Our target was a DUF943 family protein from Cronobacter, possibly just one domain of it, with this sequence: LHQNYFTAQILVNDLPLSSSAKIDWWIKNSKPLLDKYHLNDKDIYIFAWGNGYQEEGKADRLCFADVAPPRNCIDKNILMSVSKTRSGKTEYRIDDEIWLQEPGQQPLQIK

We began with a 90-residue minibinder: QTVFEVGYATNLRDLRKIHEAIREIEREFDVNFDLDVIDELIERLEELLAQYAVRRGSPRNSADRMMFEVARSKLQELQEEADEARRRRQ

Modelled complex:
């Protein structure tokens, strides 16, 4: 677990379709995840489960050391990133959109 | 909407090095605040990002692009913070 050190990949079955609903899902559901897995200081990348664990093959897949090979890789279907800015805001990226959230406030799309 | 796994990918070594470099700069700002060290570390991060871009061409999928753009945004913030600190030293 220490080797990733500064990022984490979270695999989910599905997220709501719209960007605001994805962010709302994170706001409502993240605290137990962050606490359980000790992720509060990490950049978070959320991927769709898709077809589940597969062999790496020739595809450009993400592979996980803590899953038994050879079926320890997923397709790179990223849904959202969540990171913290130097000023303490939360930044969400969904497709080419960027949203910023000040503590205690609603997220606002800036790009 | 069910969380299946939280894991740490092993084949993102180039991006891991980039993120490690980012955290090193952040720690320097927060702990020692030595601008000469910060400049050196920023230069190293710029080299890592340039190597990543050359090695992979453009990012080939939305995941690689998103992770690269997060790192590039953090570099920009750190450069701005260093520039501001230099102005205050004058």
């Amino acid at each position: 677990l220490h080797q990733n050190y500064f990022t984490a990949q979270i695999l989910v079955n599905d997220l709501p379709l719209s960007s605001s609903a994805k962010i709302d899902w994170w706001i409502k559901n993240s605290k137990p995840l962050l606490d359980k897995y000790h992720l509060n200081d990490k950049d978070i990348y959320i991927f769709a489960w898709g077809n589940g664990y597969q062999e790496e093959g020739k595809a450009d897949r993400l592979c996980f050391a803590d899953v038994a090979p050879p079926r320890n890789c997923i397709d790179k279907n990223i849904l959202m990133s969540v990171s913290k800015t130097r000023s303490g805001k939360t930044e969400y990226r969904i497709d080419d959109e960027i949203w910023l959230q000040e503590p205690g406030q609603q997220p606002l799309q800036i790009k | 909407q069910t969380v299946f796994e939280v894991g740490y990918a092993t084949n993102l070594r180039d991006l891991r090095k980039i993120h490690e470099a980012i955290r090193e700069i952040e720690r320097e700002f927060d702990v020692n605040f030595d601008l000469d060290v910060i400049d050196e570390l920023i230069e190293r991060l710029e080299e890592l990002l340039a190597q990543y871009a050359v090695r992979r061409g453009s990012p080939r999928n939305s995941a690689d692009r998103m992770m690269f753009e997060v790192a590039r945004s953090k570099l920009q913030e750190l450069q701005e913070e260093a520039d501001e600190a230099r102005r205050r030293r004058q």

The structures and the binding outcomes I'll describe all came from computation, and none was measured.

Let's look at the site. The binder's N-terminal strand paired with the target's strand around Q9 and L11, near a hydrophobic patch formed by I10, W25, L33, Y37 and L39. The next binder loop met the target's R61 to A65. The binder's first helix lay by the target's F6 and T7, while its third ran across the target's Y45, F47 and I78 toward R86.

A script chose the mutations, all in the binder. Each mutant was built on and compared with the best design so far, which I'll call the parent sequence.

## Mutant 1: R16→E

R16→E was expected to strengthen the complex. The arginine, in the first helix, had only grazed the target's Q3 and N4. Glutamate packed against the target's Y5, F6 and T7, hydrogen-bonding to the backbone of F6 and T7 and to the T7 side chain. A carboxylate can accept bonds from exposed backbone amides, which probably explained the gain. This became the parent sequence.

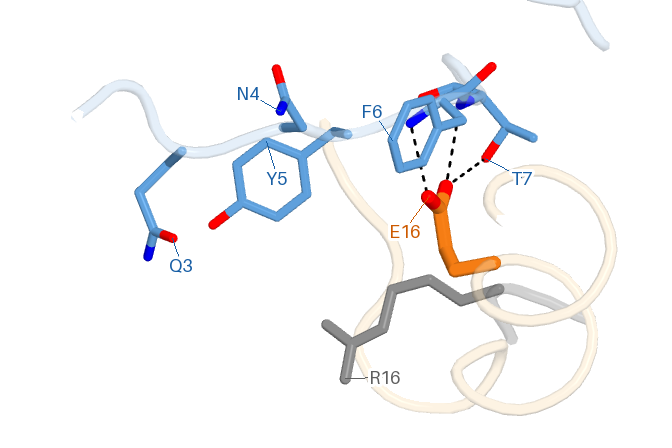
R16→E beside target residues Q3 to T7, with the old side chain gray, the new one orange and the target's residues blue. The close-ups each come from a single predicted structure, whose polar contacts are dashed; the description keeps to bonds found in a majority of the models.

## Mutant 2: M67→I

Due to M67→I, the modelled interaction was undermined. Both side chains packed against the target's Y45 from the third helix, and new hydrogen bonds even appeared elsewhere, so the contacts didn't explain the loss. Perhaps flexible methionine fitted the ring better than branched isoleucine. We kept methionine.

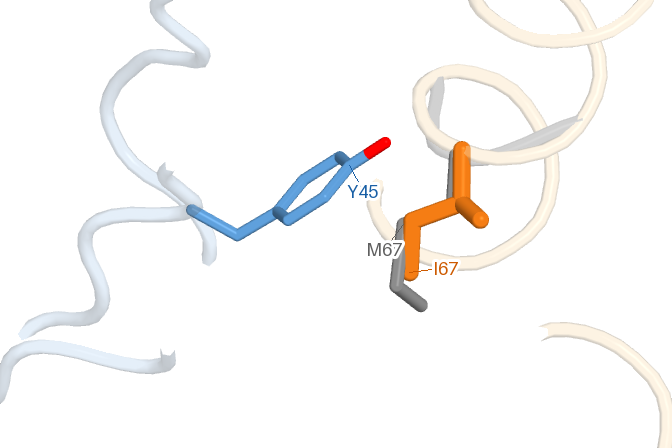
M67→I next to the target's Y45.

## Mutant 3: A63→L

With A63→L, the binder was predicted to rank far below the parent sequence. Alanine, also in the third helix, had sat against the target's K76 and I78. Leucine kept K76, lost I78 and reached Y45, F47 and L62. Farther away, the binder's E16 lost its packing on the target's Y5 and F6. I suspect the larger side chain acted as a wedge, shifting the rest of the binder. Alanine stayed.

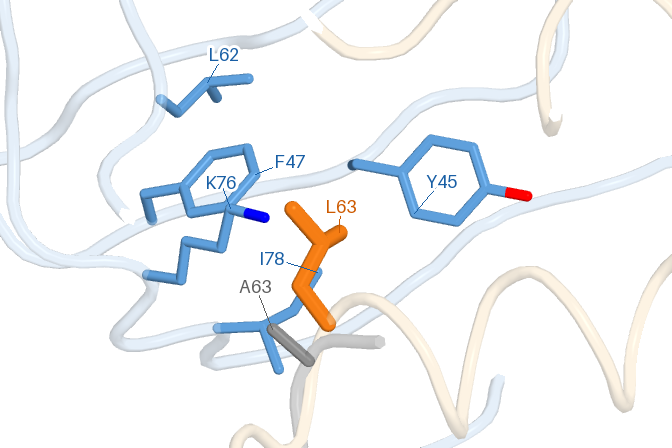
A63→L among the target's Y45, F47, L62, K76 and I78.

## Mutant 4: S62→K

In the S62→K variant, the binder's predicted hold was stronger. Serine, near the start of the third helix, had hardly reached the target's I78. Lysine packed against it and formed a salt bridge with the target's D95. Its long hydrocarbon stem and charged tip plausibly suited a greasy surface with an acid beside it. The new parent sequence carried both E16 and K62.

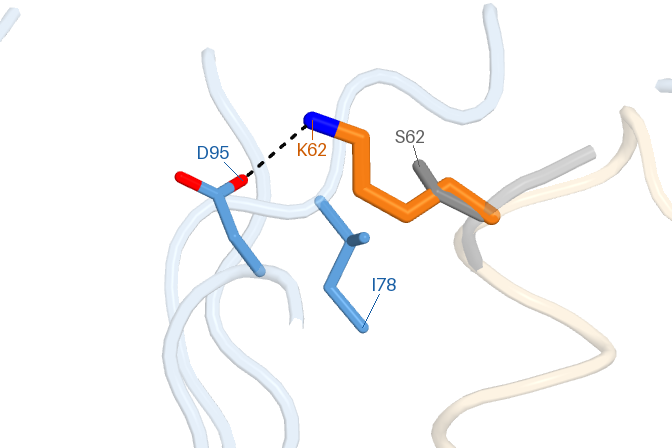
S62→K with the target's I78 and D95.

## Mutant 5: F4→L/G7→R/E16→W

With F4→L/G7→R/E16→W in place, computed binding fell. On the binder's strand, leucine packed against the target's V12, which phenylalanine only brushed in this parent. Arginine kept glycine's backbone bond to the target's Q9 and added a hydrogen bond to Y53 and a salt bridge with D66. Tryptophan, though, retained only packing on the target's F6, giving up glutamate's hydrogen bonds. That loss was a likely cause, but the mutations weren't tested separately. We kept none.

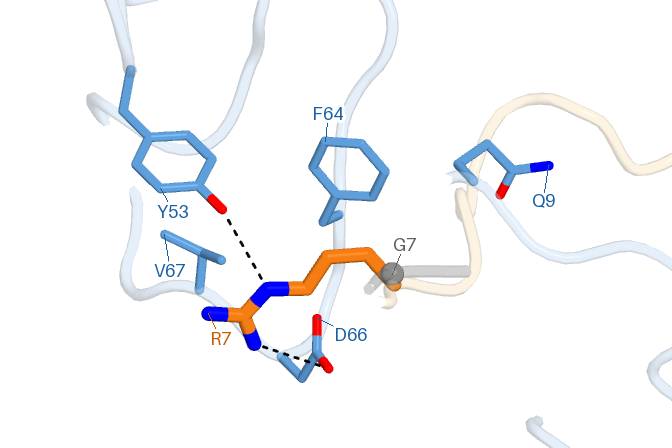
G7→R with the target's Q9, Y53, F64, D66 and V67.

## Mutant 6: V6→Q

V6→Q was expected to weaken the complex. Valine had pointed from the binder's strand into the target's I10, Y37 and L39, whereas glutamine touched only L39. The flanking binder residues E5 and G7 also lost their backbone bonds to the target's L11 and Q9. Valine favors strands and buries well, so it may have held this pairing in place. It stayed.

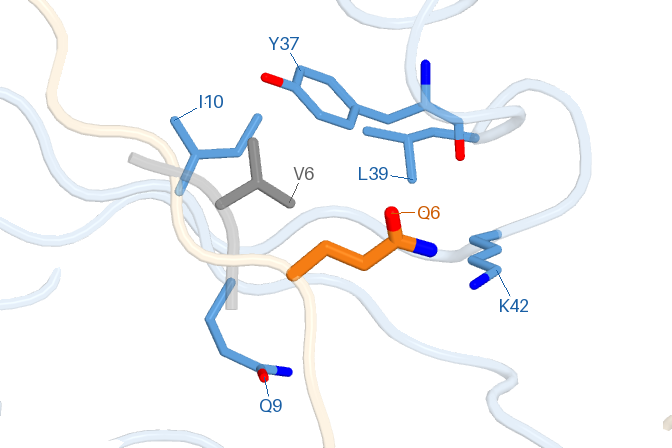
V6→Q near the target's I10, Y37 and L39.

## Mutant 7: T10→R/R23→S/N61→Q

Due to T10→R/R23→S/N61→Q, the predicted interaction suffered. In the loop after the strand, arginine gained a salt bridge with the target's E56 but lost threonine's side-chain bond to the C63 backbone and its packing on A65. In the first helix, serine lost arginine's bond to the backbone of the target's D41. Glutamine bonded to the target's D60, which asparagine had scarcely touched. The new polar contacts apparently didn't repay the losses, and the parent sequence stood.

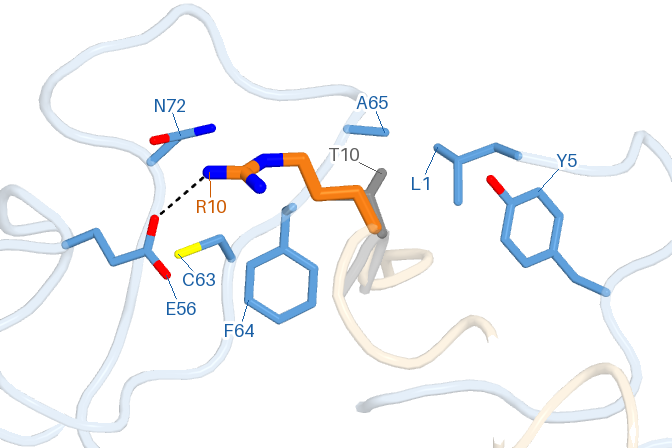
T10→R near the target's E56, C63, F64 and A65.

## Mutant 8: E5→W/N11→E/L12→K

With E5→W/N11→E/L12→K, the binder likely ranked below the parent sequence. Tryptophan preserved the strand pairing with the target's L11 but lost glutamate's packing and hydrogen bond with Y53. In the loop, glutamate lost asparagine's bonds to the backbone of the target's R61 and C63, and lysine gave up leucine's packing on the target's L62. Each mutation removed something, so I can't single one out. We discarded all three.

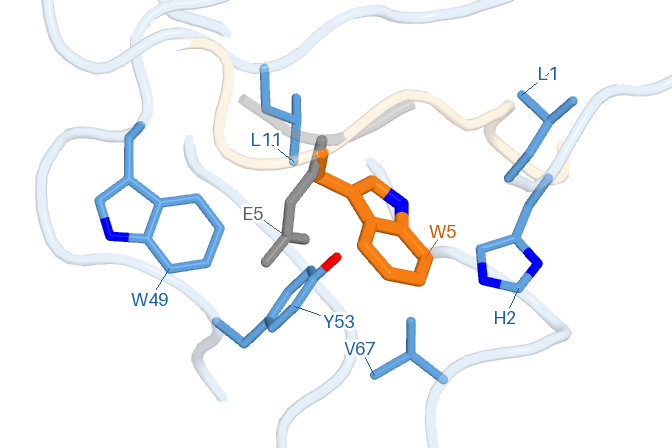
E5→W near the target's L11, W49 and Y53.

## Mutant 9: N11→S

In the N11→S variant, the modelled hold was weaker. Asparagine had bonded to the backbone of the target's R61 and C63, while serine made only glancing contact there. The binder's Y8 also lost packing on the target's Y5, T7 and A8. In this background, the shorter side chain seemed to leave the loop less secure, and the parent sequence was unchanged.

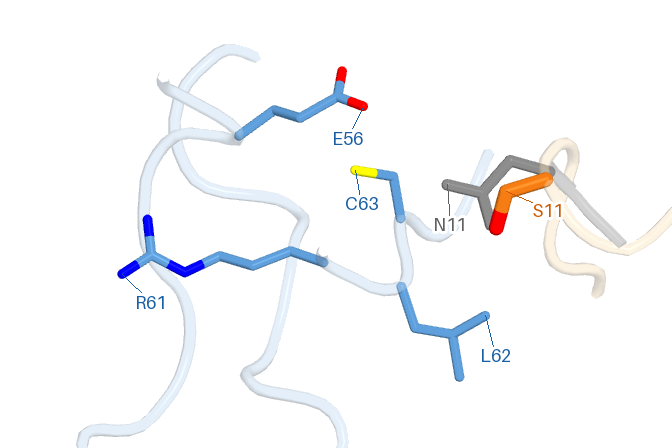
N11→S beside the target's R61, L62 and C63.

## Mutant 10: F4→L/F29→Y/R56→M

With F4→L/F29→Y/R56→M in place, predicted binding dropped. Leucine improved on phenylalanine's faint contacts, pairing its backbone with the target's L11 and packing on V12, N13 and W49. At position 29 in the first helix, either ring only skimmed the target's R86. Methionine took the second helix's positive charge away from the target's K76 but made no lasting contact. These changes looked harmless or helpful, so they didn't account for the result. None was kept.

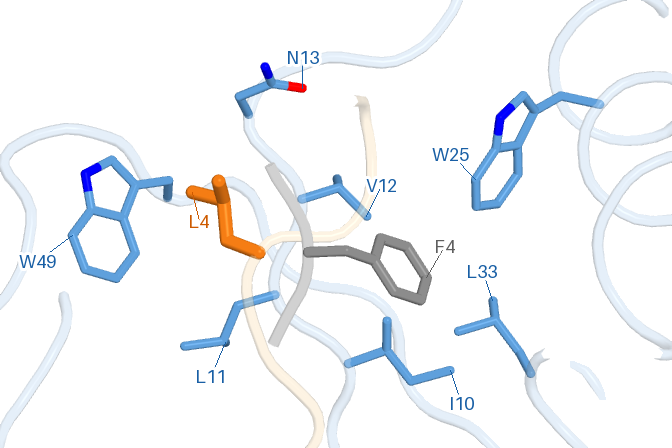
F4→L near the target's L11, V12, N13 and W49.

## Mutant 11: V3→M/V6→Y/E69→Q

V3→M/V6→Y/E69→Q was expected to loosen the complex. Methionine reached the target's N13 and W49, where valine had made little contact in this parent. Tyrosine bonded to the target's K42 and packed on A8 and L39, but lost valine's I10 and Y37. Position 69, in the third helix, stayed marginal to the target's R93. The ring may have been too big for valine's niche, though this mutant didn't isolate that. We kept the parent sequence.

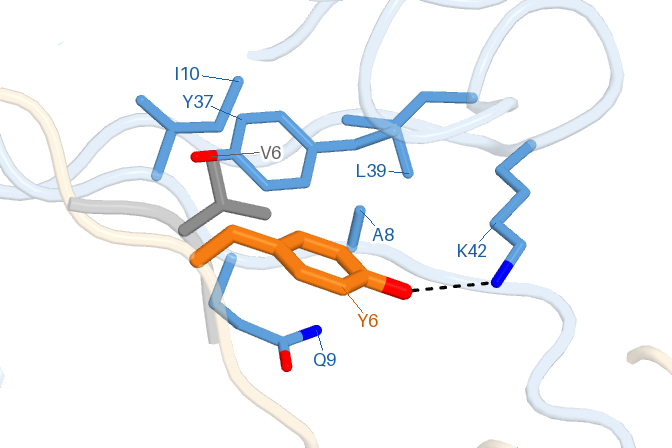
V6→Y among the target's A8, I10, Y37, L39 and K42.

## Mutant 12: D64→N

After D64→N, the computed interaction was essentially undisturbed. Aspartate, in the third helix, had formed a salt bridge with the target's K76 while sitting near the like-charged D60. Asparagine hydrogen-bonded to both. Losing an attraction and a repulsion together may have roughly cancelled out. With no clear gain, aspartate stayed.

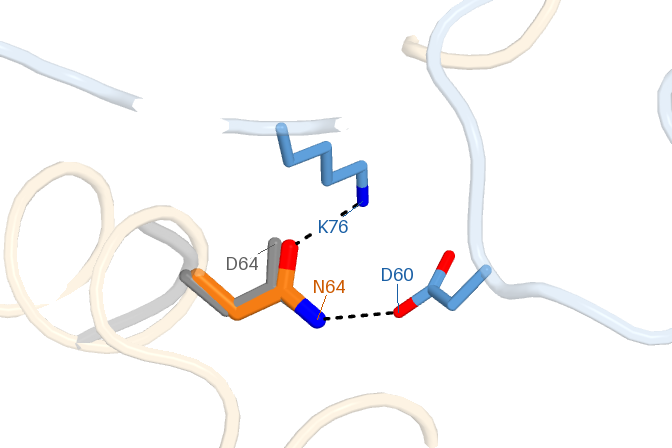
D64→N with the target's D60 and K76.

## Mutant 13: Q1→H/F4→V/N11→S

With Q1→H/F4→V/N11→S, the binder was predicted to rank above the parent sequence. Histidine bonded through its backbone to the target's N13, which glutamine had only brushed. Valine, replacing a loosely engaged phenylalanine, paired with the target's L11 and packed on V12, N13 and W49. Serine gave up asparagine's bond to the target's R61 but bonded to the C63 backbone through both its own backbone and its side chain.

Remember that N11→S had lost on its own, so its effect may have depended on its partners, or they may have outweighed it. Strand-forming valine is an appealing explanation, but leucine had made the same contacts in a losing mutant. The credit belongs to the set, and all three entered the parent sequence.

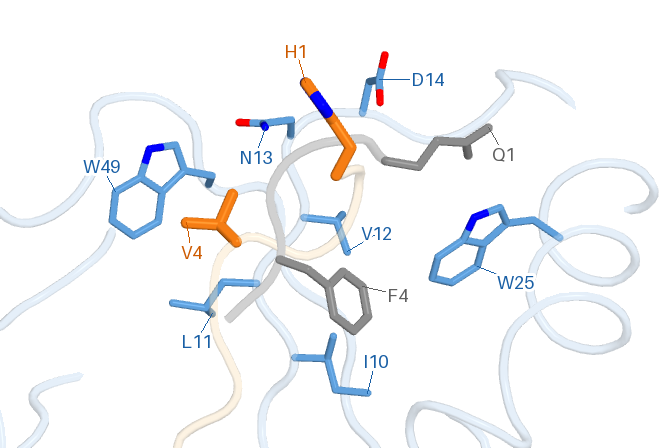
F4→V and Q1→H near the target's L11, V12, N13 and W49.

## Mutant 14: V6→Q/Y8→S/R23→S

In the V6→Q/Y8→S/R23→S variant, the expected hold was weaker. Glutamine traded valine's packing on the target's Y37 for hydrogen bonds to that residue's backbone and to K42. Serine at loop position 8 largely gave up tyrosine's packing on the target's Y5, T7, A8 and K42. Serine at 23 again lost the bond to the target's D41. The new polar contacts probably couldn't replace so much packing, and we carried nothing forward.

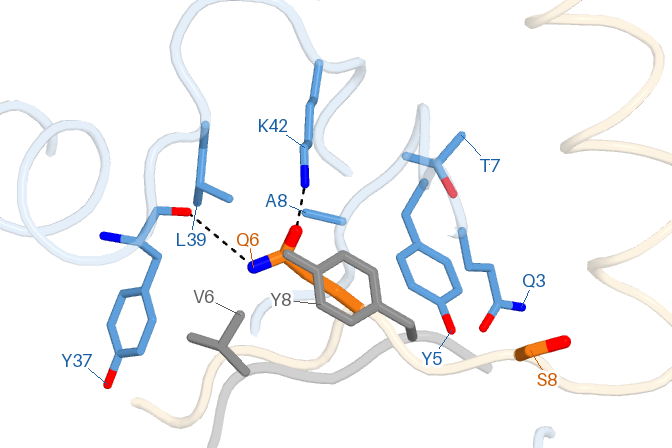
Y8→S and V6→Q near the target's Y5, T7, A8, Y37, L39 and K42, with the old binder laid onto the new pose.

## Mutant 15: T2→I

With T2→I in place, modelled binding fell. Isoleucine packed on the target's V12 and W25, as threonine had, but the backbone bond to N13 disappeared. Next door, the binder's V3 lost the target's I10, W25 and L33, while V4 picked up I10 and L33. This suggested that the greasier residue had shifted the N-terminal segment along the patch. Threonine stayed.

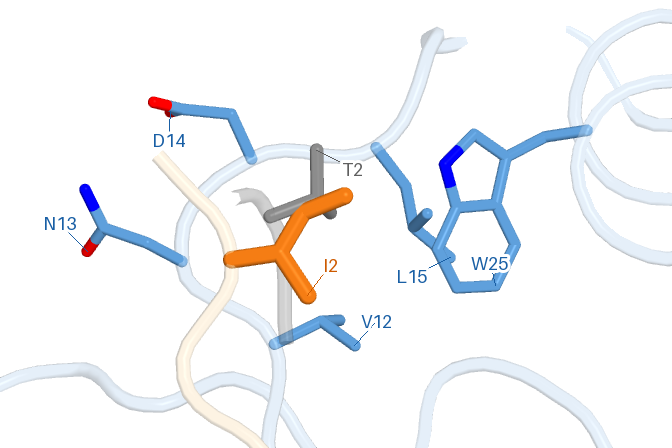
T2→I beside the target's V12, N13 and W25.

## Mutant 16: A9→M

A9→M was expected to weaken the complex. Methionine kept alanine's packing on the target's L62 and F64, but merely packed against Q9, where alanine's backbone had made a hydrogen bond. The binder's neighboring Y8 and T10 lost contacts too. The loop probably had little room for a long side chain, and we kept alanine.

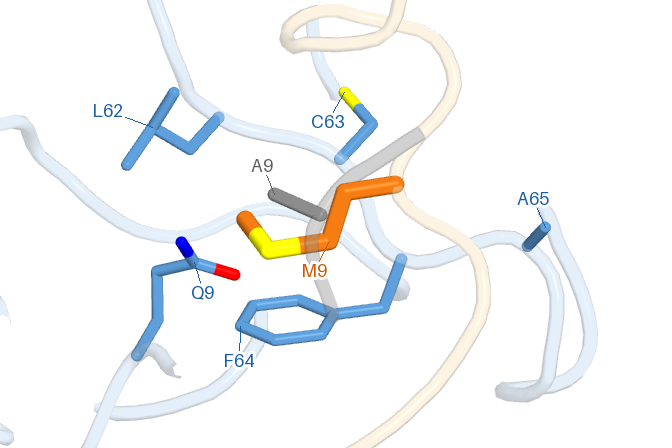
A9→M among the target's Q9, L62 and F64.

## Mutant 17: V6→Q

Due to V6→Q, now alone on the newer parent sequence, the predicted interaction was severely undermined. Valine's packing on the target's Y37 and L39 vanished, and glutamine found no stable partner. The binder's T2 and V3 lost contacts as well. Every mutant that replaced this valine had lost, consistent with a need for a compact hydrophobic anchor. We retained it.

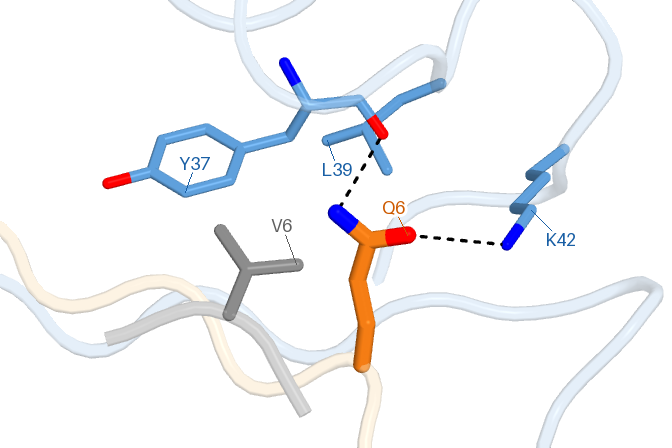
V6→Q with the target's Y37, L39 and K42, with the old binder laid onto the new pose.

## Mutant 18: E16→K/D30→Q/E81→N

With E16→K/D30→Q/E81→N, the binder likely ranked far below the parent sequence. Lysine packed on the target's N4 and Y5 but lost glutamate's hydrogen bonds to F6 and T7. D30 and E81, on the binder's first and third helices, had each formed a salt bridge with the target's R86. Glutamine lost contact, and asparagine managed only a hydrogen bond and packing. Removing acids at two separate sites plausibly did the damage, in unknown shares. All three were dropped.

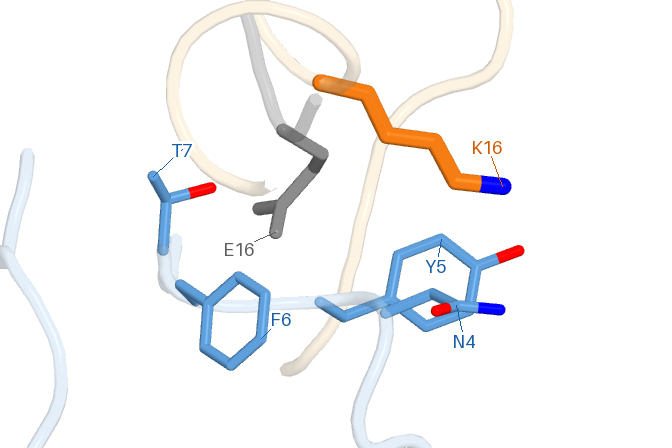
E16→K beside the target's N4, Y5, F6 and T7.

## Mutant 19: V3→Q

In the V3→Q variant, the computed hold was much weaker. Valine had nestled against the target's I10, W25 and L33, whereas glutamine bonded to N13 instead. The binder's T2 lost its backbone pairing with the target's N13, and V4 lost its pairing with L11. The polar side chain seemed to abandon the hydrophobic patch and pull the strand out of register. Valine stayed.

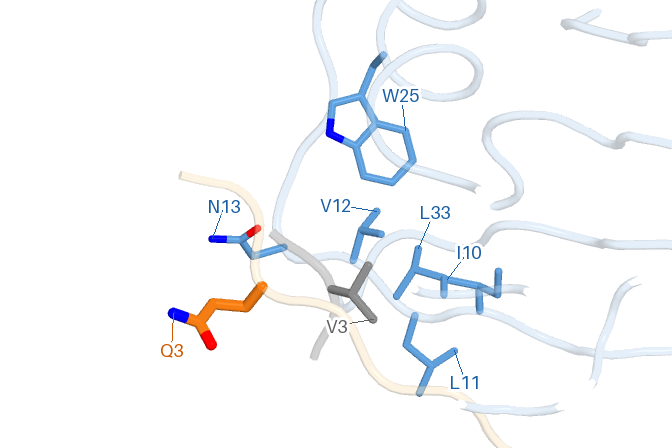
V3→Q near the target's I10, L11, N13, W25 and L33.

## What this target asks of a binder

Our best design was mutant 13, which carried Q1→H/F4→V/N11→S/R16→E/S62→K and was predicted to bind far better than the starting design.

Here is its sequence: HTVVEVGYATSLRDLEKIHEAIREIEREFDVNFDLDVIDELIERLEELLAQYAVRRGSPRNKADRMMFEVARSKLQELQEEADEARRRRQ

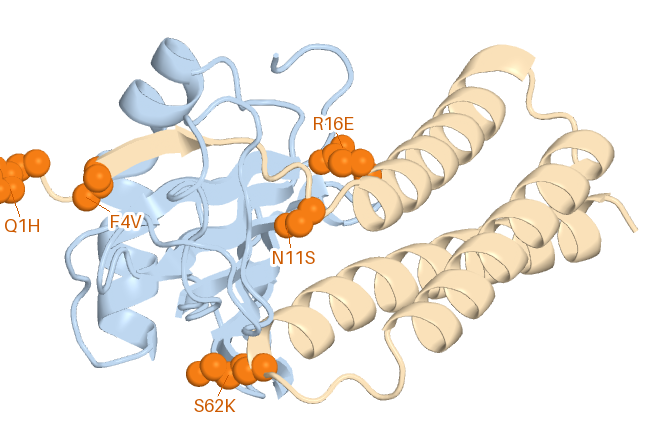
The whole final complex, with the target pale blue, the binder pale orange and side chains that differ from the start shown as orange spheres.

So what did the predictions favor? They favored a binder strand paired along the target's Q9 to N13, with threonine at binder position 2 and compact hydrophobic side chains at 3 and 6 facing the target's I10, W25, L33, Y37 and L39. H1, V4 and S11 were supported only as a set. In the binder's loop, they favored a small residue at 9, and the best design kept Y8 and L12 for packing and T10 for bonding to the target's backbone.

On the helices, they favored glutamate at 16 for the target's F6 and T7 backbone, lysine at 62 for the target's I78 and D95, alanine at 63 and methionine at 67. Acids at 30 and 81 appeared to suit the target's R86, though they were never tested alone. Position 64 tolerated asparagine.

The predictions argued against glutamine at binder positions 3 and 6, extra bulk at 9 and 63, and isoleucine at 2 and 67. New contacts often came with a loss in predicted binding when they cost the strand pairing or the packing that was already there.